Mutating an antibody Fv against a DUF7336 domain-containing protein

A lysine on a helix of the target, a DUF7336 domain-containing protein, reaches toward acidic side chains and backbone atoms in the antibody's VH domain. The rest of the site runs along that helix and onto a neighboring strand.

Target sequence: MQKVYFLYHVLYEDTDDEVAKIIGIYSSYKNAELAMERTKNKPGFIDFPDGFQILEDVLNRDSWVEGFVTYTYPID

Starting Fv: VH: EVQLEESGPELVKPGASVKISCKASGYTFTDYYYNWLRQKPGQGLEWIGWVDEEQSNYNEKFKDKATLTADTSSSIVYMHLSSLTSDDNAVYFCTRGLWIFGLDYWGEGTLLTVSS VL: DILMTQTPLSLPVSLGDQASISCRSSQSLVYVNNEYALEWYLQKPGQSPTLLIYKASNRESGVPDRFSGSGSGTDFTLKISRVEAEDLGVYYCFQQSNFLGTFGAGTKLEVK

Predicted complex (target, then binder):
Amino acid sequence: MQKVYFLYHVLYEDTDDEVAKIIGIYSSYKNAELAMERTKNKPGFIDFPDGFQILEDVLNRDSWVEGFVTYTYPID
Amino acid sequence: EVQLEESGPELVKPGASVKISCKASGYTFTDYYYNWLRQKPGQGLEWIGWVDEEQSNYNEKFKDKATLTADTSSSIVYMHLSSLTSDDNAVYFCTRGLWIFGLDYWGEGTLLTVSS
Amino acid sequence: DILMTQTPLSLPVSLGDQASISCRSSQSLVYVNNEYALEWYLQKPGQSPTLLIYKASNRESGVPDRFSGSGSGTDFTLKISRVEAEDLGVYYCFQQSNFLGTFGAGTKLEVK
């Protein structure tokens, strides 16, 4: 099982204004940490140090087994 | 099996230098960074610095005392200590780690004795 | 540099008591994923330290559930719900979130 590590920078998480950038994809957790340290003082990142996330995933594994579901319920 | 094997005890004279080694095995060497720590007799732990295959960083207190290097081909990290005095008498530990996951494996420690 | 202030420096207990150790940092230890880069280590006499807790509250594999870590920001606590003889030794908090590591001074847990 091959693991990969995504480095994200996320602003305004859990709001309507949420934005996310993928900084990169790394073969080890260490490489993702080092990339975060290279990035954290650059323009656009330096004022938002709490936005960094490292997420582990598995290479060649399907994440979604169902697509979007459309609901037509009344909004009252 | 993850192992960190430190070189054996050192007895040196004041003013000398010493190079302590830490051999890593049982995992991918470059997936971690390596820390060196000092513990004087009866005292707490002091962080000296960290090193990996490309870079290092130091506690300011040790910046002129210690030099950390790594050799990926042999999976060995080194600490060079210069201008030794009796203030350097301590056990020196190597550890591996990641920033958020801590120092999960430690060497047995290398006793350094500086005596005239 | 981040200063780590650990209290108490000596903690005498009777076996079976609860023990509580405090660690305060001079700066927030928030790191990636909004988790805290704060660890607790135990050094038993004559041994290398071992990792107990990482991310302020996550137990390392093999650590009994009587150990718990908590805290946020700058204030962190290690609790031992029922102290056993094998828990005696010196406890250290440690941070490494800014490329620079700092240990607390240590807390000696001993039988009173």
């Amino acid at each position: 099982m091959q693991k990969v590590y995504f480095l994200y920078h996320v602003l305004y998480e859990d709001t309507d204004d949420e934005v996310a950038k993928i900084i990169g994809i790394y073969s080890s957790y260490k490489n993702a940490e080092l990339a975060m340290e290279r990035t954290k003082n650059k323009p656009g990142f330096i004022d938002f140090p709490d936005g960094f996330q490292i997420l582990e995933d598995v290479l060649n594994r399907d994440s979604w087994v169902e697509g979007f579901v459309t609901y037509t319920y009344p909004i009252d | 099996e993850v192992q960190l094997e430190e070189s054996g005890p050192e007895l040196v004279k004041p003013g000398a230098s010493v190079k302590i080694s830490c051999k890593a095995s049982g995992y991918t060497f470059t997936d971690y960074y390596y820390n060196w720590l000092r513990q004087k007799p009866g005292q707490g732990l002091e962080w000296i610095g960290w090193v990996d295959e490309e870079q290092s960083n130091y506690n300011e207190k040790f910046k002129d005392k210690a030099t950390l290097t790594a050799d990926t081909s042999s999976s060995i990290v080194y600490m060079h200590l210069s201008s030794l005095t009796s203030d350097d008498n301590a056990v020196y530990f190597c550890t591996r780690g990641l920033w958020i996951f801590g120092l999960d494996y430690w060497g047995e420690g290398t006793l350094l004795t500086v005596s005239s | 540099d981040i200063l780590m202030t650990q209290t108490p420096l000596s903690l005498p207990v009777s076996l079976g008591d609860q023990a509580s150790i405090s660690c305060r940092s001079s700066q927030s230890l928030v790191y990636v994923n909004n988790e805290y880069a704060l660890e607790w280590y135990l050094q038993k006499p004559g041994q290398s330290p071992t990792l107990l807790i990482y991310k302020a509250s996550n137990r390392e594999s093999g650590v009994p559930d009587r150990f718990s870590g908590s805290g946020s920001g700058t204030d962190f606590t290690l609790k031992i719900s029922r102290v056993e003889a094998e828990d005696l030794g010196v406890y250290y908090c440690f941070q490494q979130s800014n490329f620079l590591g700092t240990f607390g001074a240590g807390t000696k847990l001993e039988v009173k």

Nothing here is measured, and all structures and outcomes are computed predictions. Numbering is sequential along each chain. Antibody residues are marked VH or VL, and unmarked residues belong to the target.

At the start, Lys30 forms salt bridges with VH Asp52 and VH Glu53. CDR-H3 lies against Tyr29, Lys30 and Glu33 on the helix, while CDR-L1 spans Met36 and the strand from Phe52 to Ile54. Each mutant is built on and compared with the baseline, the best design so far.

Mutant 1. VH leucine 98 to glutamine, VL asparagine 33 to valine and VL phenylalanine 99 to tyrosine come together. The leucine rests against Tyr29 and Lys30, the asparagine hydrogen-bonds to the strand, and the phenylalanine contacts Glu37. The prediction suggests poorer binding, and the baseline stays. No reliable pose emerges. Valine lacks asparagine's polar side chain, but no single mutation can be blamed.

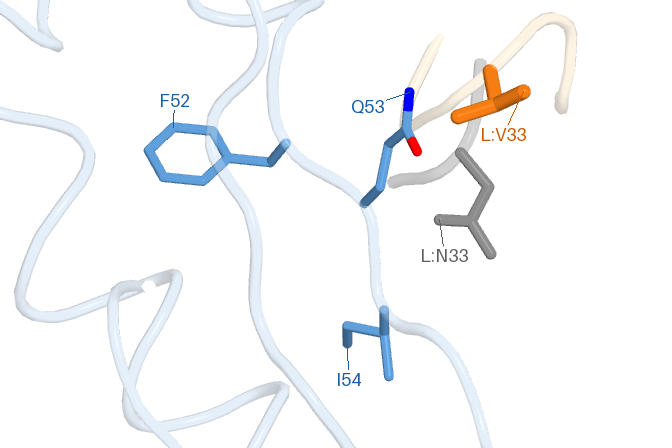
VL asparagine 33 to valine, overlaid on the baseline pose near Phe52, Gln53 and Ile54, with the old side chain gray, the new one orange and the target blue. Each close-up shows one of several predicted models, with close polar atoms joined by dashes; the discussion ignores those that don't recur across predictions.

Mutant 2. VH tyrosine 32 to arginine changes a CDR-H1 residue whose backbone hydrogen-bonds to Lys30. Placed in the baseline, it leaves predicted binding about where it was and is not kept. Arginine makes the same bond, which probably depends little on the side chain.

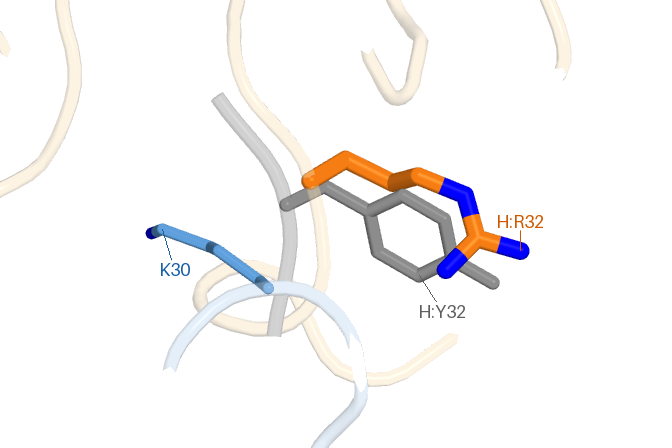
VH tyrosine 32 to arginine, with Lys30.

Mutant 3. VL asparagine 33 to glutamine lengthens a CDR-L1 residue that pairs backbone to backbone with Phe52, lies against Gln53 and hydrogen-bonds to the Ile54 backbone. With this mutation, the Fv is expected to bind less avidly, so it is dropped. The model cannot place the complex confidently. Glutamine keeps the amide, but an extra methylene may carry it past its partner.

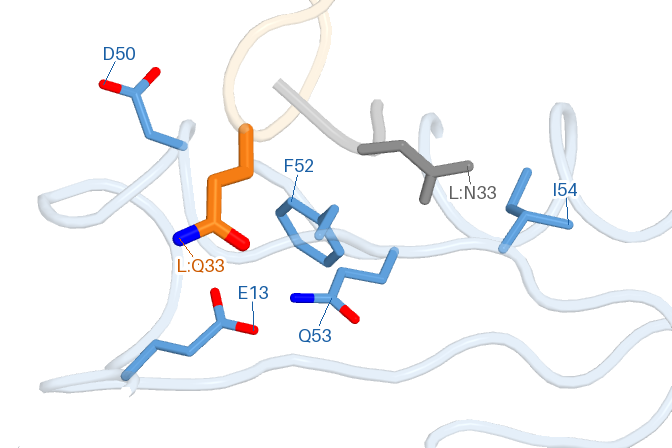
VL asparagine 33 to glutamine, overlaid on the baseline pose near Phe52, Gln53 and Ile54.

Mutant 4. VH tyrosine 32 to glutamine and VH aspartate 52 to tyrosine alter partners of Lys30, while VL valine 32 to lysine replaces a side chain nestled among Met36, Phe52, Gln53 and Ile54. Once these are introduced, the Fv becomes a weaker binder in the prediction, and the set is discarded. The pose is uncertain. Removing a salt bridge and putting charge into a largely nonpolar patch are both plausible causes.

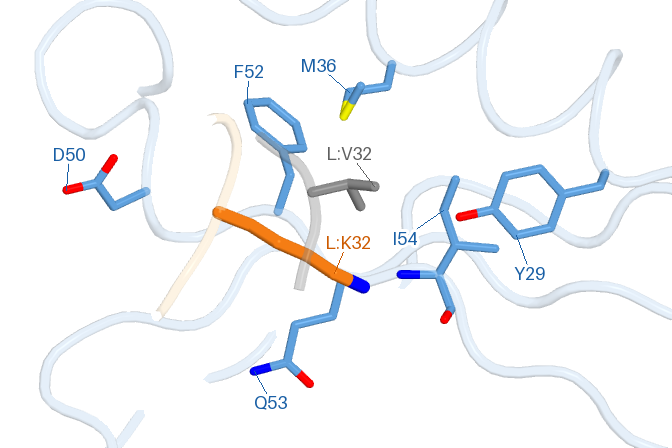
VL valine 32 to lysine, overlaid on the baseline pose near Met36, Phe52, Gln53 and Ile54.

Mutant 5. VH leucine 98 to threonine puts a smaller, polar residue where CDR-H3 meets Tyr29 and Lys30. Owing to this mutation, the modelled complex strengthens, and it becomes the baseline. Threonine only grazes Lys30 and Glu33, but VH Asp31 now contacts Ser28 and VL Tyr31 reaches Glu33. Less bulk may let the surrounding loops settle closer.

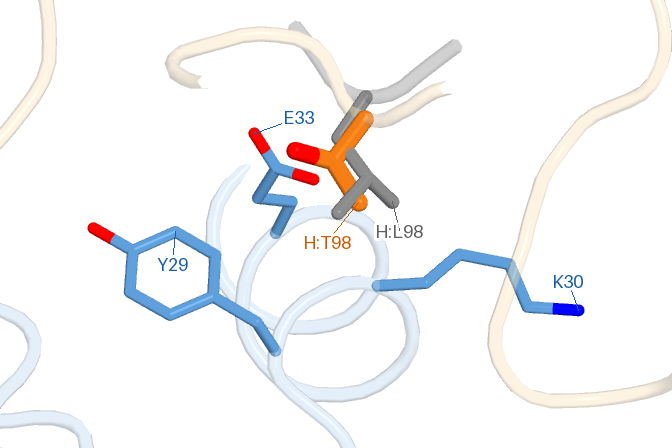
VH leucine 98 to threonine, with Tyr29, Lys30 and Glu33.

Mutant 6. VH tyrosine 32 to glutamate places an acid at a position that now only brushes Lys30. In the prediction it neither helps nor hurts binding, and it is not kept. Its backbone hydrogen-bonds to Lys30, VH Tyr33 bonds to that lysine's backbone, and VL Tyr31 slips off Glu33. Since either charge is tolerated, this side chain probably contributes little.

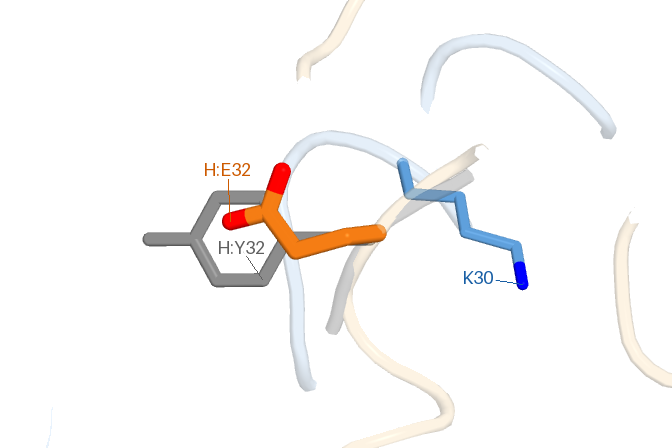
VH tyrosine 32 to glutamate, with Lys30.

Mutant 7. VH aspartate 52 to tryptophan replaces a CDR-H2 acid that forms a salt bridge with Lys30. The calculation suggests much poorer binding, and the aspartate stays. No dependable pose is found. Tryptophan cannot balance the lysine's charge, and its large ring may also crowd the helix.

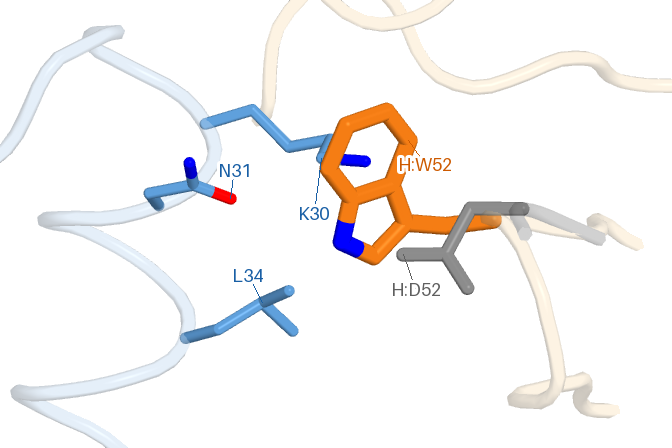
VH aspartate 52 to tryptophan, overlaid on the baseline pose near Lys30, Asn31 and Leu34.

Mutant 8. VH threonine 30 to glutamine, VH aspartate 31 to tyrosine and VH glutamine 55 to valine are combined. The old residues respectively bond to Lys30 through the backbone, contact Ser28 and skim Leu34. Together the mutations shift predicted binding very unfavorably and are dropped. The complex has no trustworthy arrangement. Larger CDR-H1 side chains may fit poorly at the start of the helix, though the effects cannot be separated.

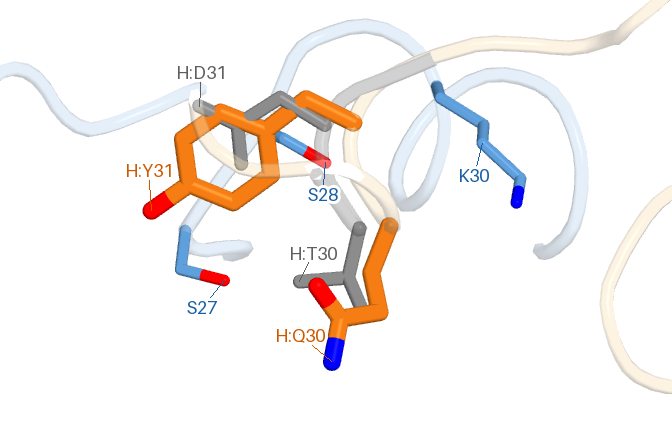
VH aspartate 31 to tyrosine and VH threonine 30 to glutamine, with Ser27, Ser28 and Lys30.

Mutant 9. VL tyrosine 31 to methionine exchanges a ring lying against Glu33 and Met36 for a flexible chain. With it, the Fv is predicted to bind far less avidly, so tyrosine remains. The model settles on no clear pose. A rigid, flat ring with a polar tip probably suits this partly charged, partly nonpolar surface better.

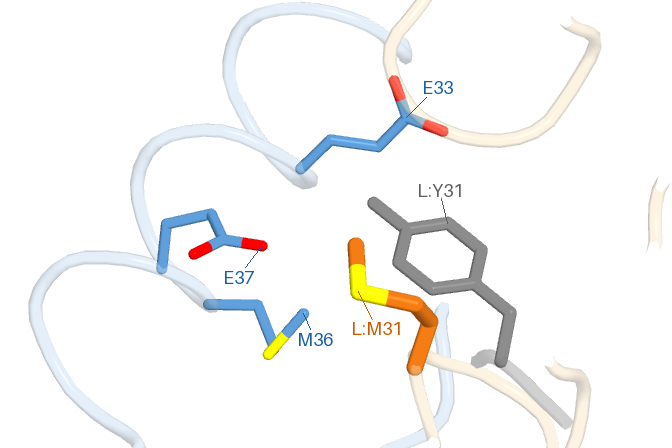
VL tyrosine 31 to methionine, with Glu33, Met36 and Glu37.

Mutant 10. VL asparagine 33 to serine shortens the residue that bonds to the backbones of Phe52 and Ile54. Once serine is introduced, the Fv becomes a weaker predicted binder, and the baseline stays. Its placement is again unreliable. Both longer and shorter polar residues fall behind, suggesting that the strand needs asparagine's particular reach and geometry.

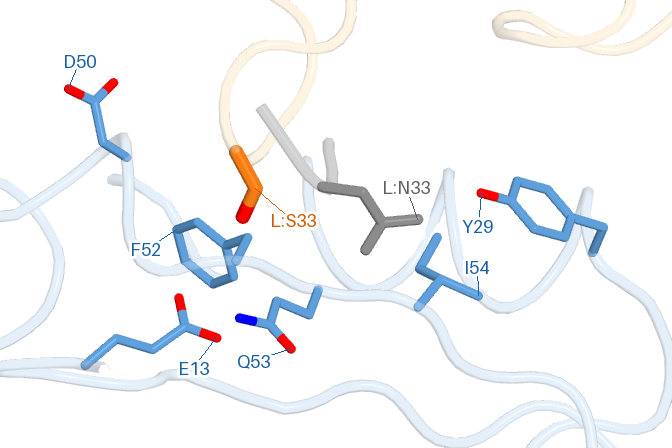
VL asparagine 33 to serine, overlaid on the baseline pose near Tyr29, Phe52, Gln53 and Ile54.

Mutant 11. VH aspartate 31 to threonine removes an acid that sits against Ser28. Owing to this mutation, the computed complex weakens, and it is not kept. Threonine still contacts Ser28, while VL Tyr31 loses touch with Glu33. A negative charge may be favorable near the helix's amino end, but the contacts do not clearly explain the loss.

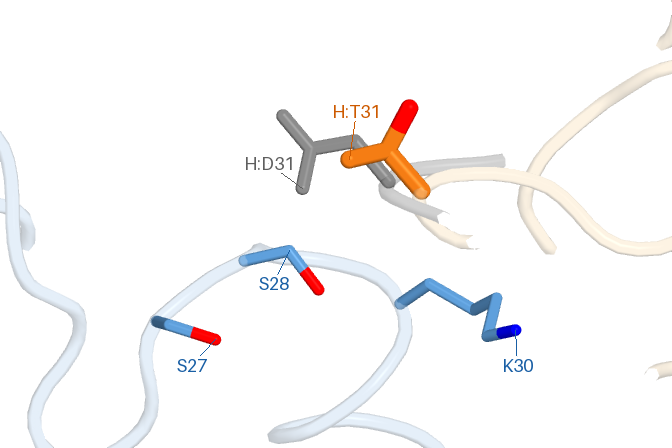
VH aspartate 31 to threonine, with Ser27, Ser28 and Lys30.

Mutant 12. VH isoleucine 100 to serine changes a CDR-H3 residue that leans on Tyr29 and bonds to Glu33 through its backbone. When evaluated, it helps predicted binding and joins the baseline. Serine keeps those contacts and adds hydrogen bonds to Tyr29 and Glu33, while VL Tyr31 trades its packing against Glu33 for a hydrogen bond. A small hydroxyl likely satisfies polar groups that isoleucine can only cover.

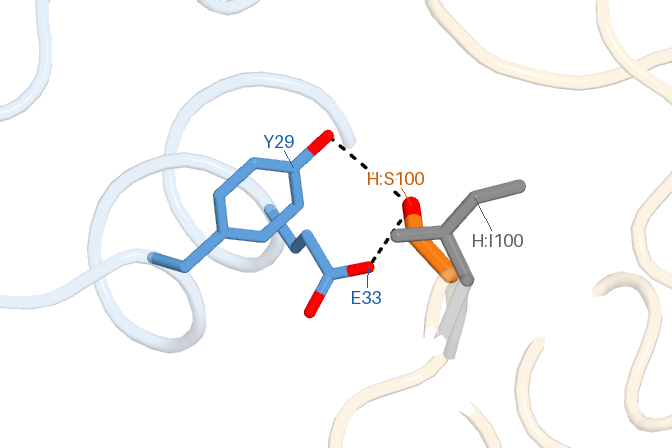
VH isoleucine 100 to serine, with Tyr29 and Glu33.

Mutant 13. VH tryptophan 99 to proline removes a large CDR-H3 ring from a residue that covers Lys30, Glu33 and Leu34 and bonds to Glu33 through its backbone. The prediction suggests essentially unchanged binding, so tryptophan stays. Proline touches only Glu33 and has no backbone NH to donate. VH Tyr33 gains contact with Lys30, and VL Tyr31 and VL Phe99 pack against Glu33, perhaps offsetting the hydrogen bonds lost here and elsewhere.

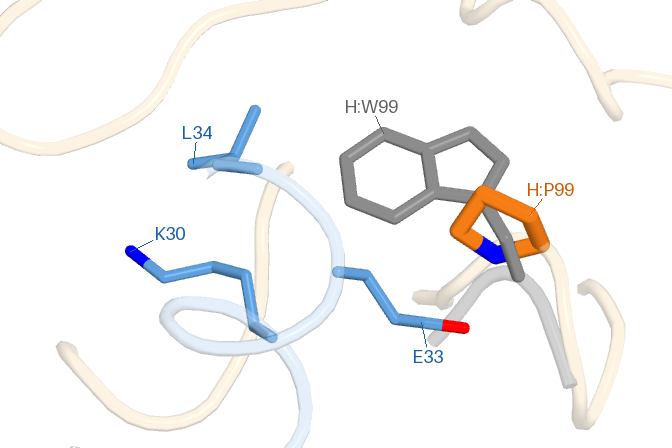
VH tryptophan 99 to proline, with Lys30, Glu33 and Leu34.

Mutant 14. VH tryptophan 99 to tyrosine sets a different aromatic residue at the position facing Lys30, Glu33 and Leu34. Placed in the baseline, it shifts predicted binding sharply downward and is dropped. Tyrosine retains only the Glu33 contacts, and the hydrogen bonds from VL Tyr31 to Glu33 and VL Asn33 to Tyr29 disappear. Neighbors gain packing much as with proline, so the size of the loss is hard to explain.

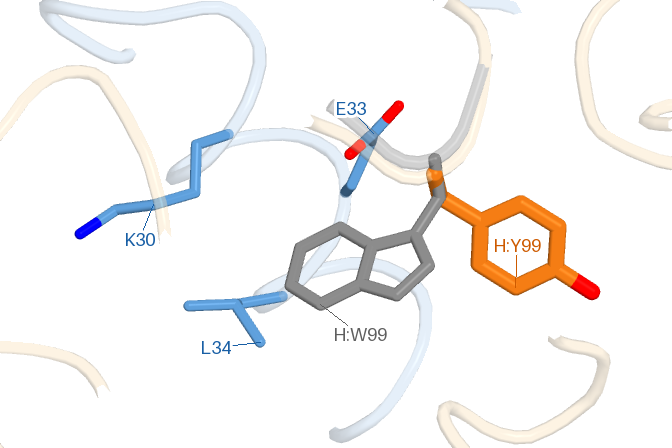
VH tryptophan 99 to tyrosine, with Lys30, Glu33 and Leu34.

Mutant 15. VH tryptophan 99 to histidine offers the same stretch of helix a smaller, polar ring. With it, the modelled Fv may well bind just as before, and the baseline stays. Histidine keeps only the backbone bond to Glu33, and the same VL bonds vanish as with tyrosine. Here, however, VH Tyr33 contacts Lys30 and Leu34 and hydrogen-bonds to Glu33, which may compensate.

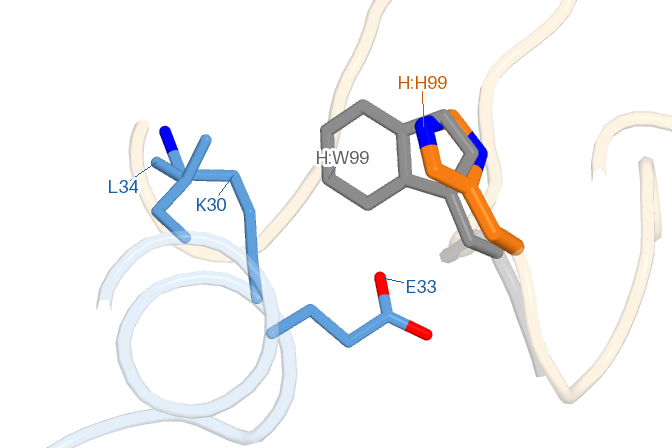
VH tryptophan 99 to histidine, with Lys30, Glu33 and Leu34.

Mutant 16. VH threonine 30 to aspartate, VH glutamine 55 to glutamate and VH serine 100 to arginine add charges. The threonine's backbone bonds to Lys30, the glutamine skims Leu34, and the serine bonds to Tyr29 and Glu33. Once all are introduced, the Fv becomes a far weaker predicted binder, and the set is discarded. Aspartate keeps the backbone bond, and glutamate pairs with Arg38 but approaches the like-charged Glu37. Arginine rests on Tyr29 without serine's hydrogen bonds. That loss and the repulsion could both contribute.

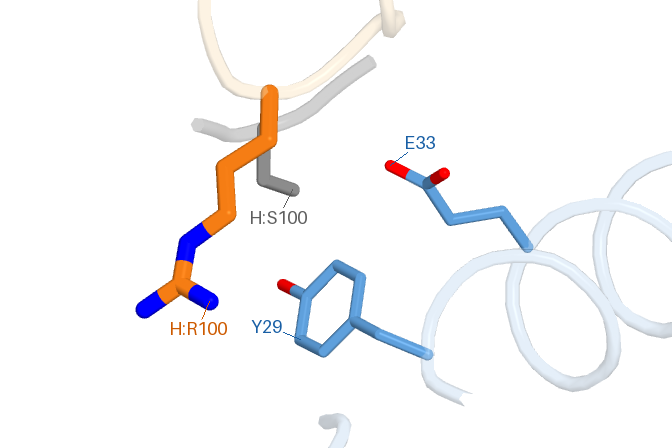
VH serine 100 to arginine, with Tyr29 and Glu33.

Mutant 17. VH tyrosine 33 to leucine, VH tryptophan 99 to proline and VL alanine 37 to serine come together. The tyrosine grazes Lys30, the tryptophan covers Lys30, Glu33 and Leu34, and the alanine has no lasting target contact. Owing to the combination, the modelled complex strengthens, and it becomes the baseline. Leucine packs against Lys30, proline just brushes Glu33, and serine makes no steady contact. VH Thr98 gains a hydrogen bond to Glu33, though VH Ser100 loses its bond to Tyr29. Proline alone is neutral, so the gain presumably involves one or both of its companions.

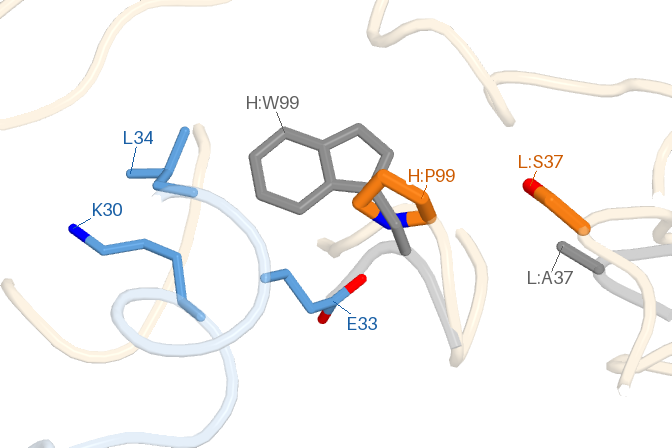
VH tryptophan 99 to proline and VL alanine 37 to serine, with Lys30, Glu33 and Leu34.

Mutant 18. VH proline 99 to leucine gives a larger side chain and a backbone NH to a position in faint contact with Glu33. When evaluated, it greatly hurts predicted binding, and proline stays. Leucine bonds to Glu33 through its backbone and packs against Glu33 and Glu37. However, VH Thr98 loses Lys30 and Glu33, and VH Ser100 stops packing against Tyr29. In this setting, proline may hold the loop in a shape that serves its neighbors.

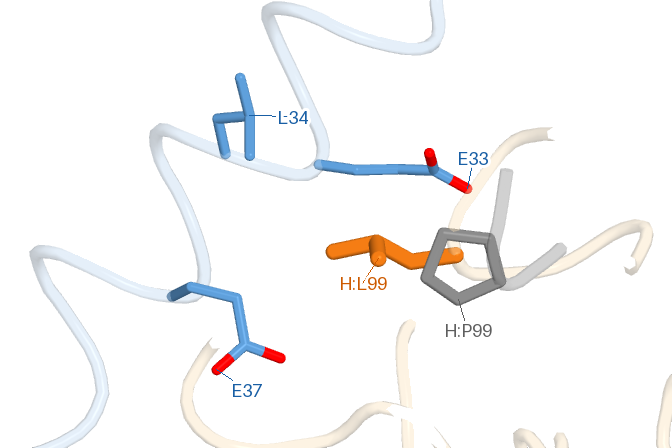
VH proline 99 to leucine, with Glu33, Leu34 and Glu37.

The best design is mutant 17, which carries VH Leu33, VH Thr98, VH Pro99, VH Ser100 and VL Ser37. It is predicted to bind far better than the starting Fv, with moderate confidence in the interface.

Final Fv: VH: EVQLEESGPELVKPGASVKISCKASGYTFTDYLYNWLRQKPGQGLEWIGWVDEEQSNYNEKFKDKATLTADTSSSIVYMHLSSLTSDDNAVYFCTRGTPSFGLDYWGEGTLLTVSS VL: DILMTQTPLSLPVSLGDQASISCRSSQSLVYVNNEYSLEWYLQKPGQSPTLLIYKASNRESGVPDRFSGSGSGTDFTLKISRVEAEDLGVYYCFQQSNFLGTFGAGTKLEVK

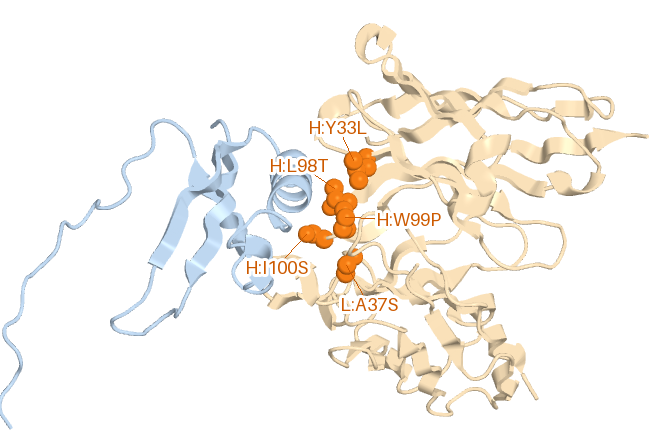
The final complex, with the target pale blue, the Fv pale orange and side chains that differ from the start as orange spheres.

The predictions favor surrounding Lys30 with acids at VH 52 and VH 53, although the latter is never mutated here, and keeping aspartate at VH 31 beside Ser28. Around Tyr29 and Glu33 they favor small hydroxyl residues at VH 98 and VH 100, with VH Phe101 remaining against Tyr29. Proline at VH 99 does well in combination with VH Leu33 and VL Ser37, whereas VH 32 tolerates either charge.

In VL, they favor tyrosine at 31 over Glu33 and Met36, and asparagine at 33 along the strand. The nonpolar VL Val32 is probably worth keeping, though it is only changed alongside other residues. Avoid a bulky neutral residue at VH 52, tyrosine or leucine at VH 99, and a longer or shorter side chain at VL 33. Judge each mutation by what its neighbors gain and lose as well as by its own contacts.